# Side-chain changes in a minibinder for a Fido domain-containing protein

The target is a bacterial Fido domain-containing protein.

Target sequence: MTQQTDDPTGSQKKPDSLKRQLELARFDRALEVSESMASRRVLLTTTELGRLNNILTGRNEDPWRQAPVTITLPSGASETLALMSDPLVTTREKLHHATELAESGAVIDAAVDVYAGLVLAHVFEDANRRTAVLAAHYFLHRYGVPVSGIALHEIGLGDLREEGQTELLRETIRQMAKFATRQRS

Starting binder sequence: DDDDDDEDEAFRYFFRIFKRQFRRHGDDEDFFFRRLWLFYRHMFPRFARRFRKRFRKHFDDDDDDDDFF

Co-folded model of the target and the binder:
């Protein structure tokens, strides 16, 4: 009797629930930083993106991938991604391209391209998708597209390794912006 | 009041997107609806109260009123 009701872990939360709460809290903190940068029109550099990644992972280390990584494809198969020659250069190029698109008025395209560029290249040791969400949202927020970063995270943007996922992402962001605009009127 | 047709249209669209995105990962029903709730709460706050009321059984062990998840 006492053991089942007086279990020392009876007030303990489930490990998966606590992990999810911690990850969401870290995402919220990183999002606050990213939104502040966007609102103040601070440039999203590789340094700032790495900082966001460290907030997301709770690490205080070099966030850039320095080894091959094995990922699970949607088919269930494993794929090993080779070490990149320079993930910082790759990231800088992706951020620059997205900036050019956004400045030209193609803001949703900028968000999609930076998300895809970061996820497919897998430039970080961890939190590649969450970091890509923050980068995409930075451009949406900075250039006035009313899409919530938390909503963008929760809708599950995927790793874009299946046919049609990039176009689905683009259309999904368009619809988010469309309905958010209607609601605000 | 706001146009209920817009709310219904948005709900149908994003519910379908959520089903597509999470079907393959074997997400349990409670996990699915908690994510959908968090999405709606932050994208469409005027819809969110109706959503939470409509799917209350999926939030029974939730002690949050408006902003939890």

All structures and outcomes here are computed predictions, and none has been checked by experiment.

## Mutant 1

Is the starting binder, the current lead, likely to gain or lose affinity with the changes Glu9 to Arg and Phe69 to Tyr?

It is predicted to lose affinity. Glu9, in the binder's first helix, forms salt bridges with target Lys178 and Arg182 and rests against Phe179. Arginine gives these up and brings a positive charge close to Arg182, while binder Met43 and Arg46 also lose contacts. Position 69 makes no lasting contact with either side chain, so the charge reversal is the likelier cause.

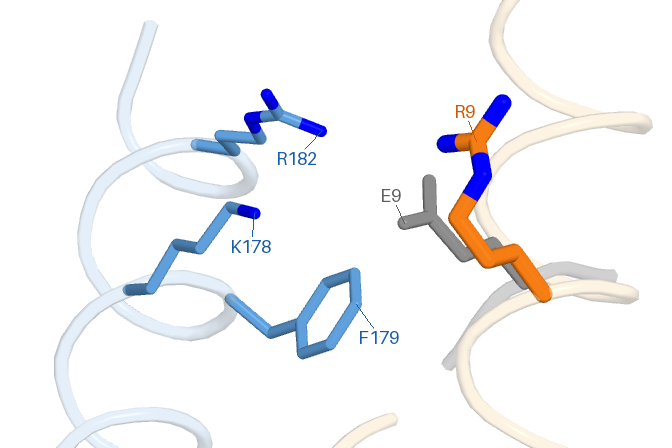
Glu9 to Arg beside target Lys178, Phe179 and Arg182, with the old side chain gray, the new one orange and target residues blue. Only one of the repeated predictions is pictured each time, with dashes for its possible hydrogen bonds; the description keeps to bonds found in a majority of the models.

## Mutant 2

Is predicted binding enhanced by Glu9 to Tyr together with Phe44 to Leu?

No, it is greatly diminished. Tyr9 forms no salt bridges and only grazes target Gln175 and Phe179. Phe44, in the loop after the binder's second helix, lies against target Phe179 and Gln183, which the smaller leucine hardly reaches. The binder shifts, and its Phe22 leaves target Ile155. Either change could be responsible.

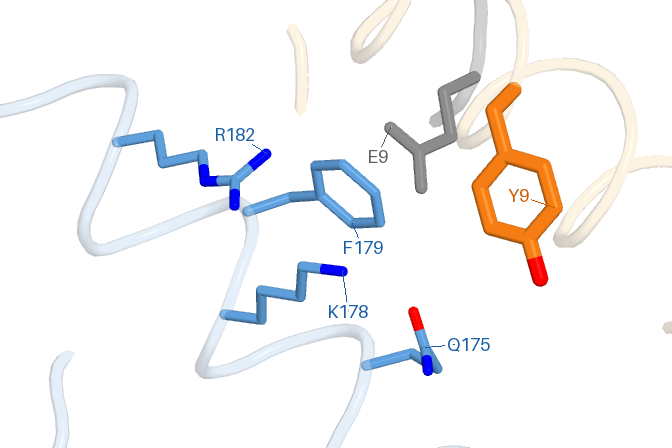
Glu9 to Tyr with target Gln175, Lys178, Phe179 and Arg182.

## Mutant 3

Is binding lost in the model with Phe14 to Glu and Phe68 to Asn?

Yes, predicted binding declines sharply, and the mutant cannot be placed reliably on the target. Phe14, in the first helix, nestles among target Ile155, Gln175, Met176 and Phe179, whereas Phe68 merely brushes target Gln21. Putting a charge into the largely nonpolar site at position 14 is probably the greater cost, though the changes are not separated.

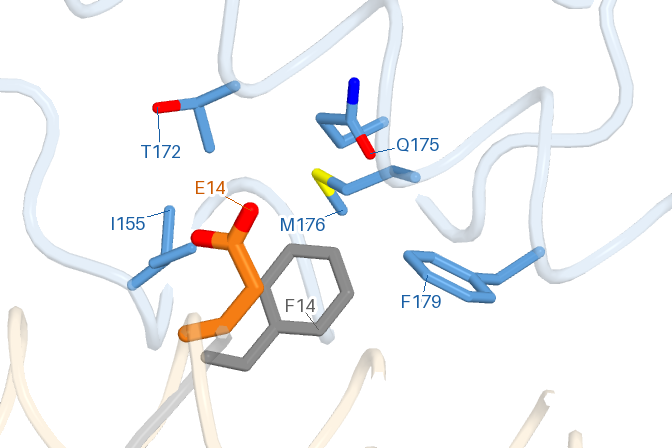
Phe14 to Glu, overlaid on the earlier pose, with target Ile155, Gln175, Met176 and Phe179.

## Mutant 4

Is the mutant with Phe14 to Tyr and Met43 to Ile predicted to improve on the current lead?

No, it is a large step backward, again without a trustworthy pose. Met43, in the second helix, contacts target Val147, Ser148, Ala151 and Met176. Isoleucine is shorter and branches near the backbone, so it may fit poorly there. Equally, the site around Phe14 may have no room for a hydroxyl.

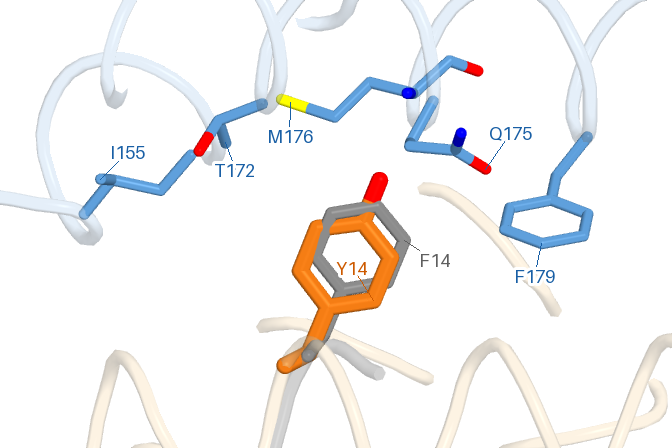
Phe14 to Tyr with target Ile155, Gln175, Met176 and Phe179.

## Mutant 5

Would the binder be expected to bind better or worse after Phe44 to Lys?

Much worse, by prediction. Lysine still touches target Phe179 but loses Gln183. The binder shifts, its Glu9 parts from target Phe179 and Arg182, and new hydrogen bonds from its Tyr13 to target Thr172 do not compensate. Together with the leucine mutant, this single change suggests that a broad aromatic ring at position 44 helps seat the binder.

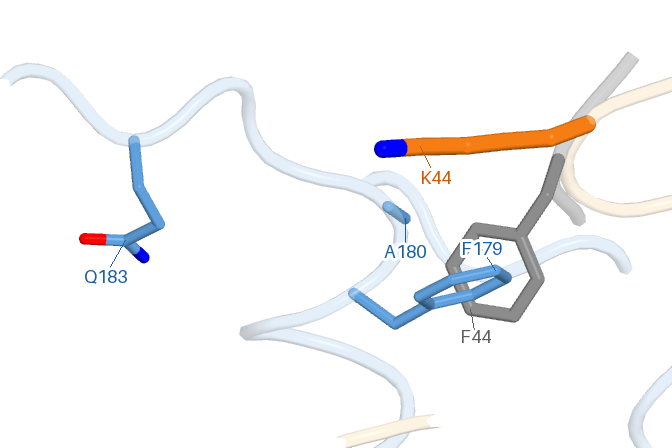
Phe44 to Lys with target Phe179, Ala180 and Gln183.

## Mutant 6

What is the predicted consequence for binding of Asp6 to Leu?

Binding is enhanced in the model. Asp6, in the first helix, makes a salt bridge with target Arg182. Leucine trades it for close contact with Phe179, Arg182 and Gln183. Covering an aromatic ring and the carbon portions of two long side chains is plausibly worth more than an ion pair that competes with water. This mutant becomes the current lead.

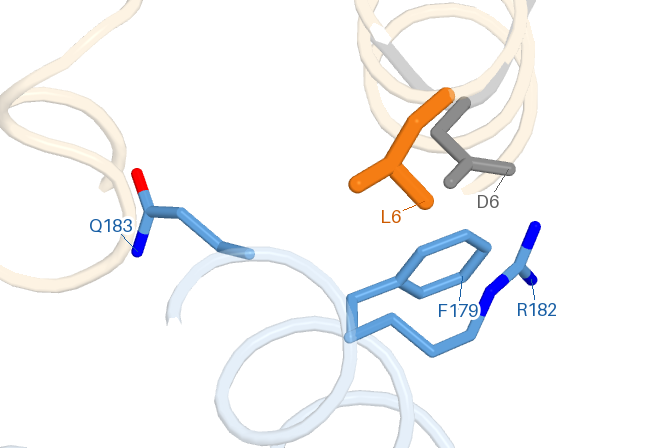
Asp6 to Leu with target Phe179, Arg182 and Gln183.

## Mutant 7

Is affinity likely to rise or fall with Asp60 to Asn?

Likely neither; predicted affinity holds. This binder loop position has no persistent contact with the target before or after, so removing its charge seems to matter little. The lead keeps Asp60.

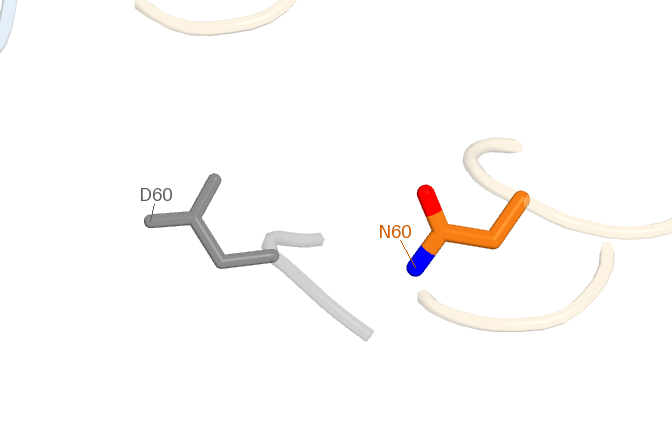
Asp60 to Asn, with the old binder overlaid on the new pose and no target residue near enough to draw.

## Mutant 8

Does Asp65 to Val enhance predicted binding?

No, it is essentially unaltered. In the binder's fourth helix, neither residue engages the target. A nonpolar side chain presumably gains nothing without a surface to cover, and the change is dropped.

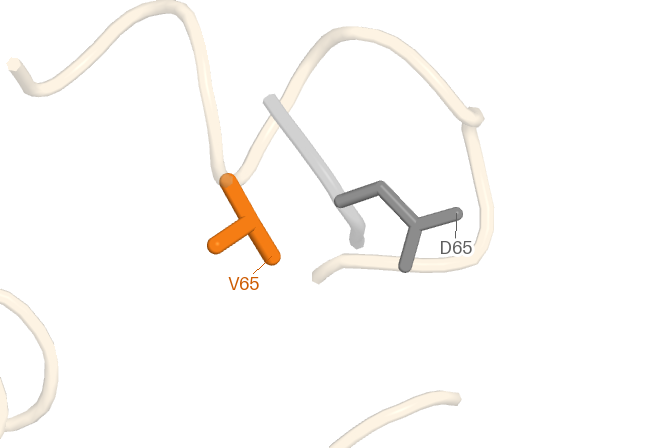
Asp65 to Val, with the old binder overlaid on the new pose and no target residue within drawing range.

## Mutant 9

Is binding expected to be lost with Leu38 to Arg and Met43 to Gln?

No, the prediction is a gain. Both positions lie in the second helix. Arg38 keeps leucine's contact with target Glu154 and adds a salt bridge to it, although it approaches the like charge of target Arg20.

Gln43 retains methionine's contacts with target Val147, Ala151 and Met176. It loses a backbone hydrogen bond to Gln183 but forms hydrogen bonds to the backbone of Pro146, Ser148 and Met176. Glutamine has nearly methionine's reach, with an amide tip suited to such partners. Next door, binder Phe44 exchanges target Gln183 for Ala180. Neither change can claim the gain alone, and both join Leu6 in the current lead.

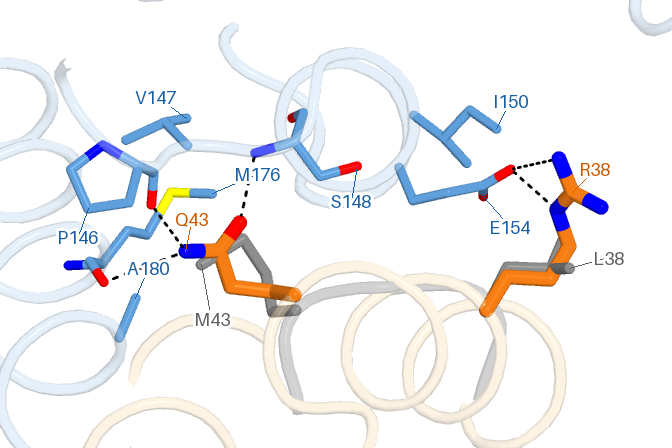
Met43 to Gln and Leu38 to Arg with target Pro146, Val147, Ser148, Glu154 and Met176.

## Mutant 10

Do Ala10 to Ile and Asp64 to Pro give a predicted improvement on the current lead?

No, the two designs are roughly equal. Position 10, in the first helix, touches only target Phe179 with either side chain, and position 64, in the fourth, has no stable contact. Binder Tyr13 gains Phe179, and Phe44 replaces Phe47 against target Gln183, with no net benefit. Neither change is kept.

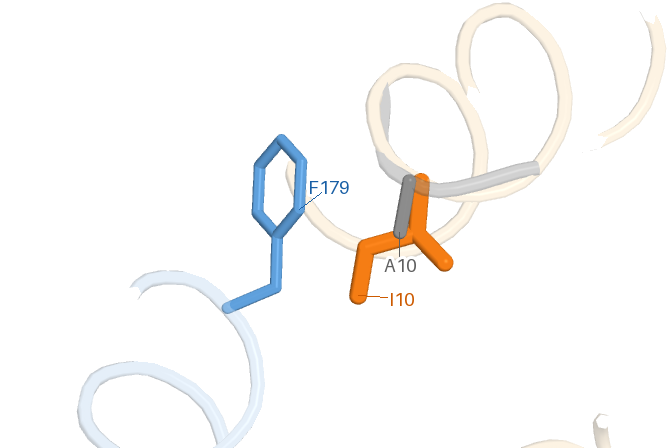
Ala10 to Ile with target Phe179.

## Mutant 11

Should the binder bind better or worse after Phe22 to Val and Gln43 to Asn?

Far worse, according to the model. Phe22, in the first helix, reaches target Ile155, and valine does not. Asn43, one carbon shorter than glutamine, loses the hydrogen bonds to target Pro146, Ser148 and Met176 and the surrounding packing, making only a backbone hydrogen bond to Gln183. The salt bridge from binder Arg23 to target Glu162 also breaks. Both new side chains seem too short, but their shares of the loss are unknown.

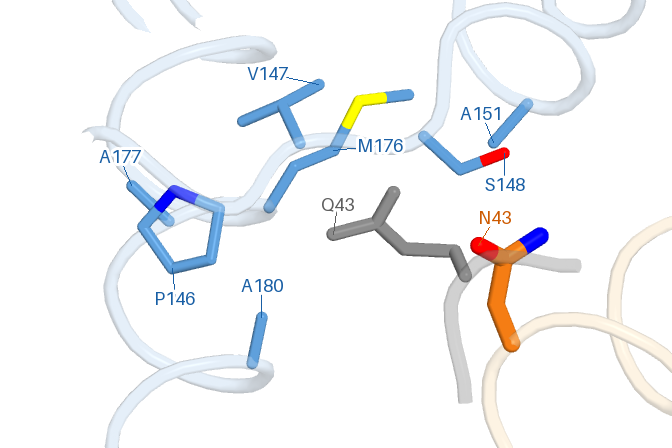
Gln43 to Asn with target Pro146, Val147, Ser148, Ala151 and Met176.

## Mutant 12

What does Arg56 to Pro do to predicted binding?

It leaves it about the same. Position 56, in the binder's third helix, has no regular target partner either way. Proline can disrupt a helix, but any such effect does not show in the outcome. The lead keeps Arg56.

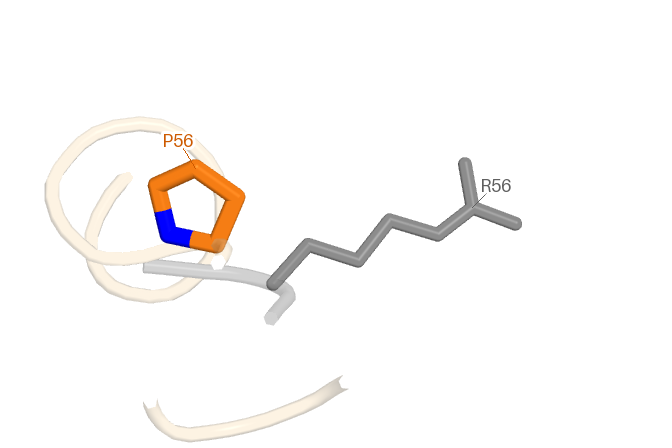
Arg56 to Pro, with no target residue close enough to show.

## Mutant 13

Is a gain or a loss of affinity likely with Tyr13 to Phe and Asp64 to Pro?

Neither is predicted. Tyr13, in the first helix, leans on target Gln175, and phenylalanine touches Glu171 and Thr172 as well. Position 64 stays uninvolved. The wider contact brings no evident advantage, and the current lead stands.

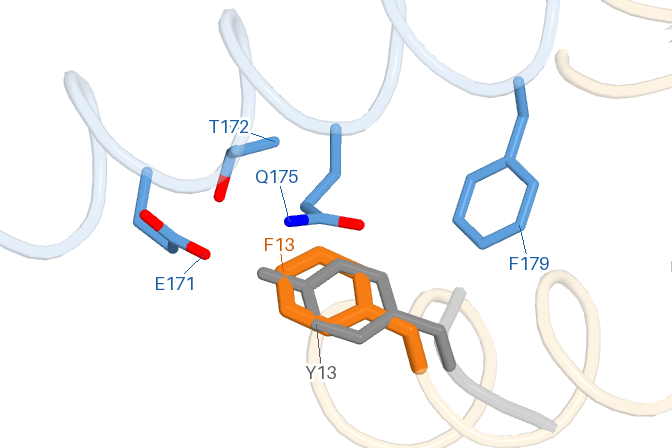
Tyr13 to Phe with target Glu171, Thr172, Gln175 and Phe179.

## Mutant 14

Is modelled binding enhanced by Tyr13 to Phe alone?

No, it barely differs. Phe13 again adds target Glu171 and Thr172 to Gln175, and binder Ile17 picks up target Leu168. The contacts do not explain the lack of gain, but the hydroxyl appears dispensable. Tyr13 stays.

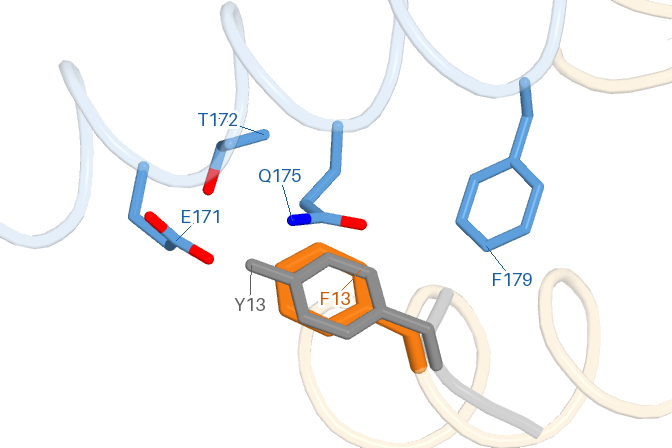
Tyr13 to Phe as a single change, with target Glu171, Thr172, Gln175 and Phe179.

## Mutant 15

Is binding lost with Asp64 to Pro alone?

No, it is predicted to be preserved. Neither residue holds a contact with the target. This makes it unlikely that proline masked a benefit from Ile10 or Phe13 earlier. The change is not adopted.

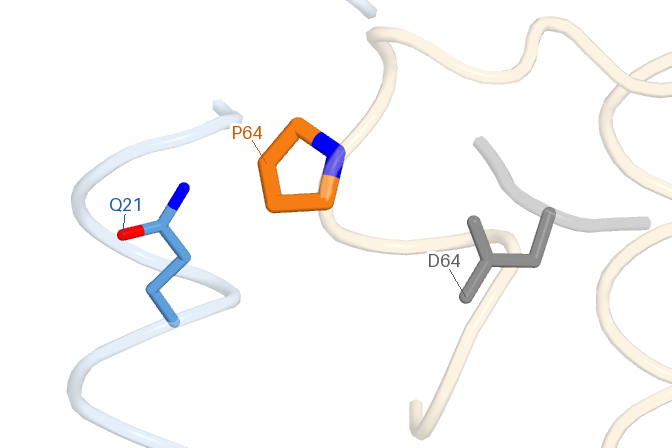
Asp64 to Pro near target Gln21, with the old binder overlaid on the new pose.

## Mutant 16

Is Arg38 to His predicted to improve on the current lead?

No, it is roughly equal. Histidine still lies against target Glu154, replaces the salt bridge with a hydrogen bond and avoids the like charge of target Arg20. These effects may cancel, and a full positive charge seems unnecessary here. The lead keeps Arg38.

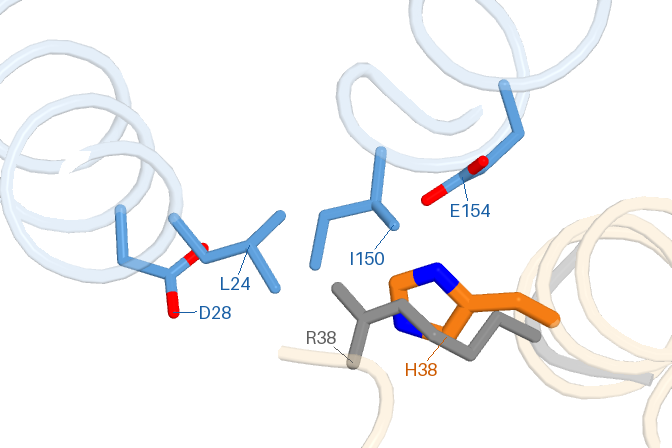
Arg38 to His with target Leu24, Asp28, Ile150 and Glu154.

## What the predictions favor

The best design overall is mutant 9, which carries Asp6 to Leu, Leu38 to Arg and Met43 to Gln and is predicted to bind better than the starting binder.

Final binder sequence: DDDDDLEDEAFRYFFRIFKRQFRRHGDDEDFFFRRLWRFYRHQFPRFARRFRKRFRKHFDDDDDDDDFF

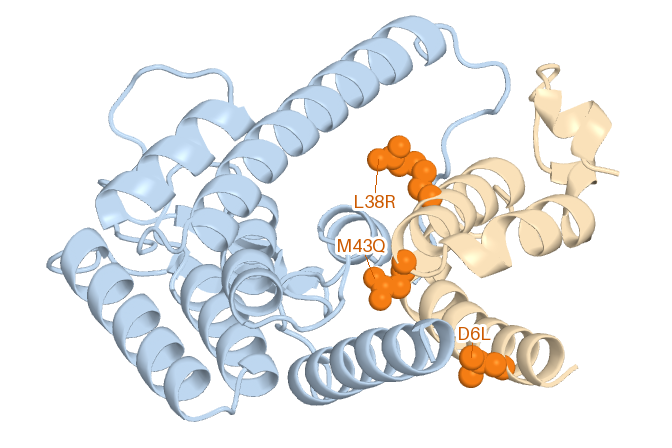
The final complex, with the target pale blue, the binder pale orange and the side chains that differ from the start as orange spheres.

The predictions favor nonpolar cover over target Ile155, Met176 and Phe179. Binder Phe14 touches all three, Phe18, Phe22 and Phe39 help cover Ile155, and Leu6 and Phe44 meet Phe179. Single changes support leucine at position 6 and phenylalanine at 44, while the evidence for Phe14 and Phe22 comes from paired changes.

Around this core, the models favor an acid at binder position 9 facing target Arg182, arginine or histidine at 38 facing target Glu154, and a long, polar-tipped glutamine at 43 reaching the target backbone. Position 13 accepts either aromatic ring tried, and the changes at 56, 60, 64 and 65 offer nothing. The predictions argue against a positive charge at 9 or 44, a polar group at 14, and shorter side chains at 22, 43 or 44.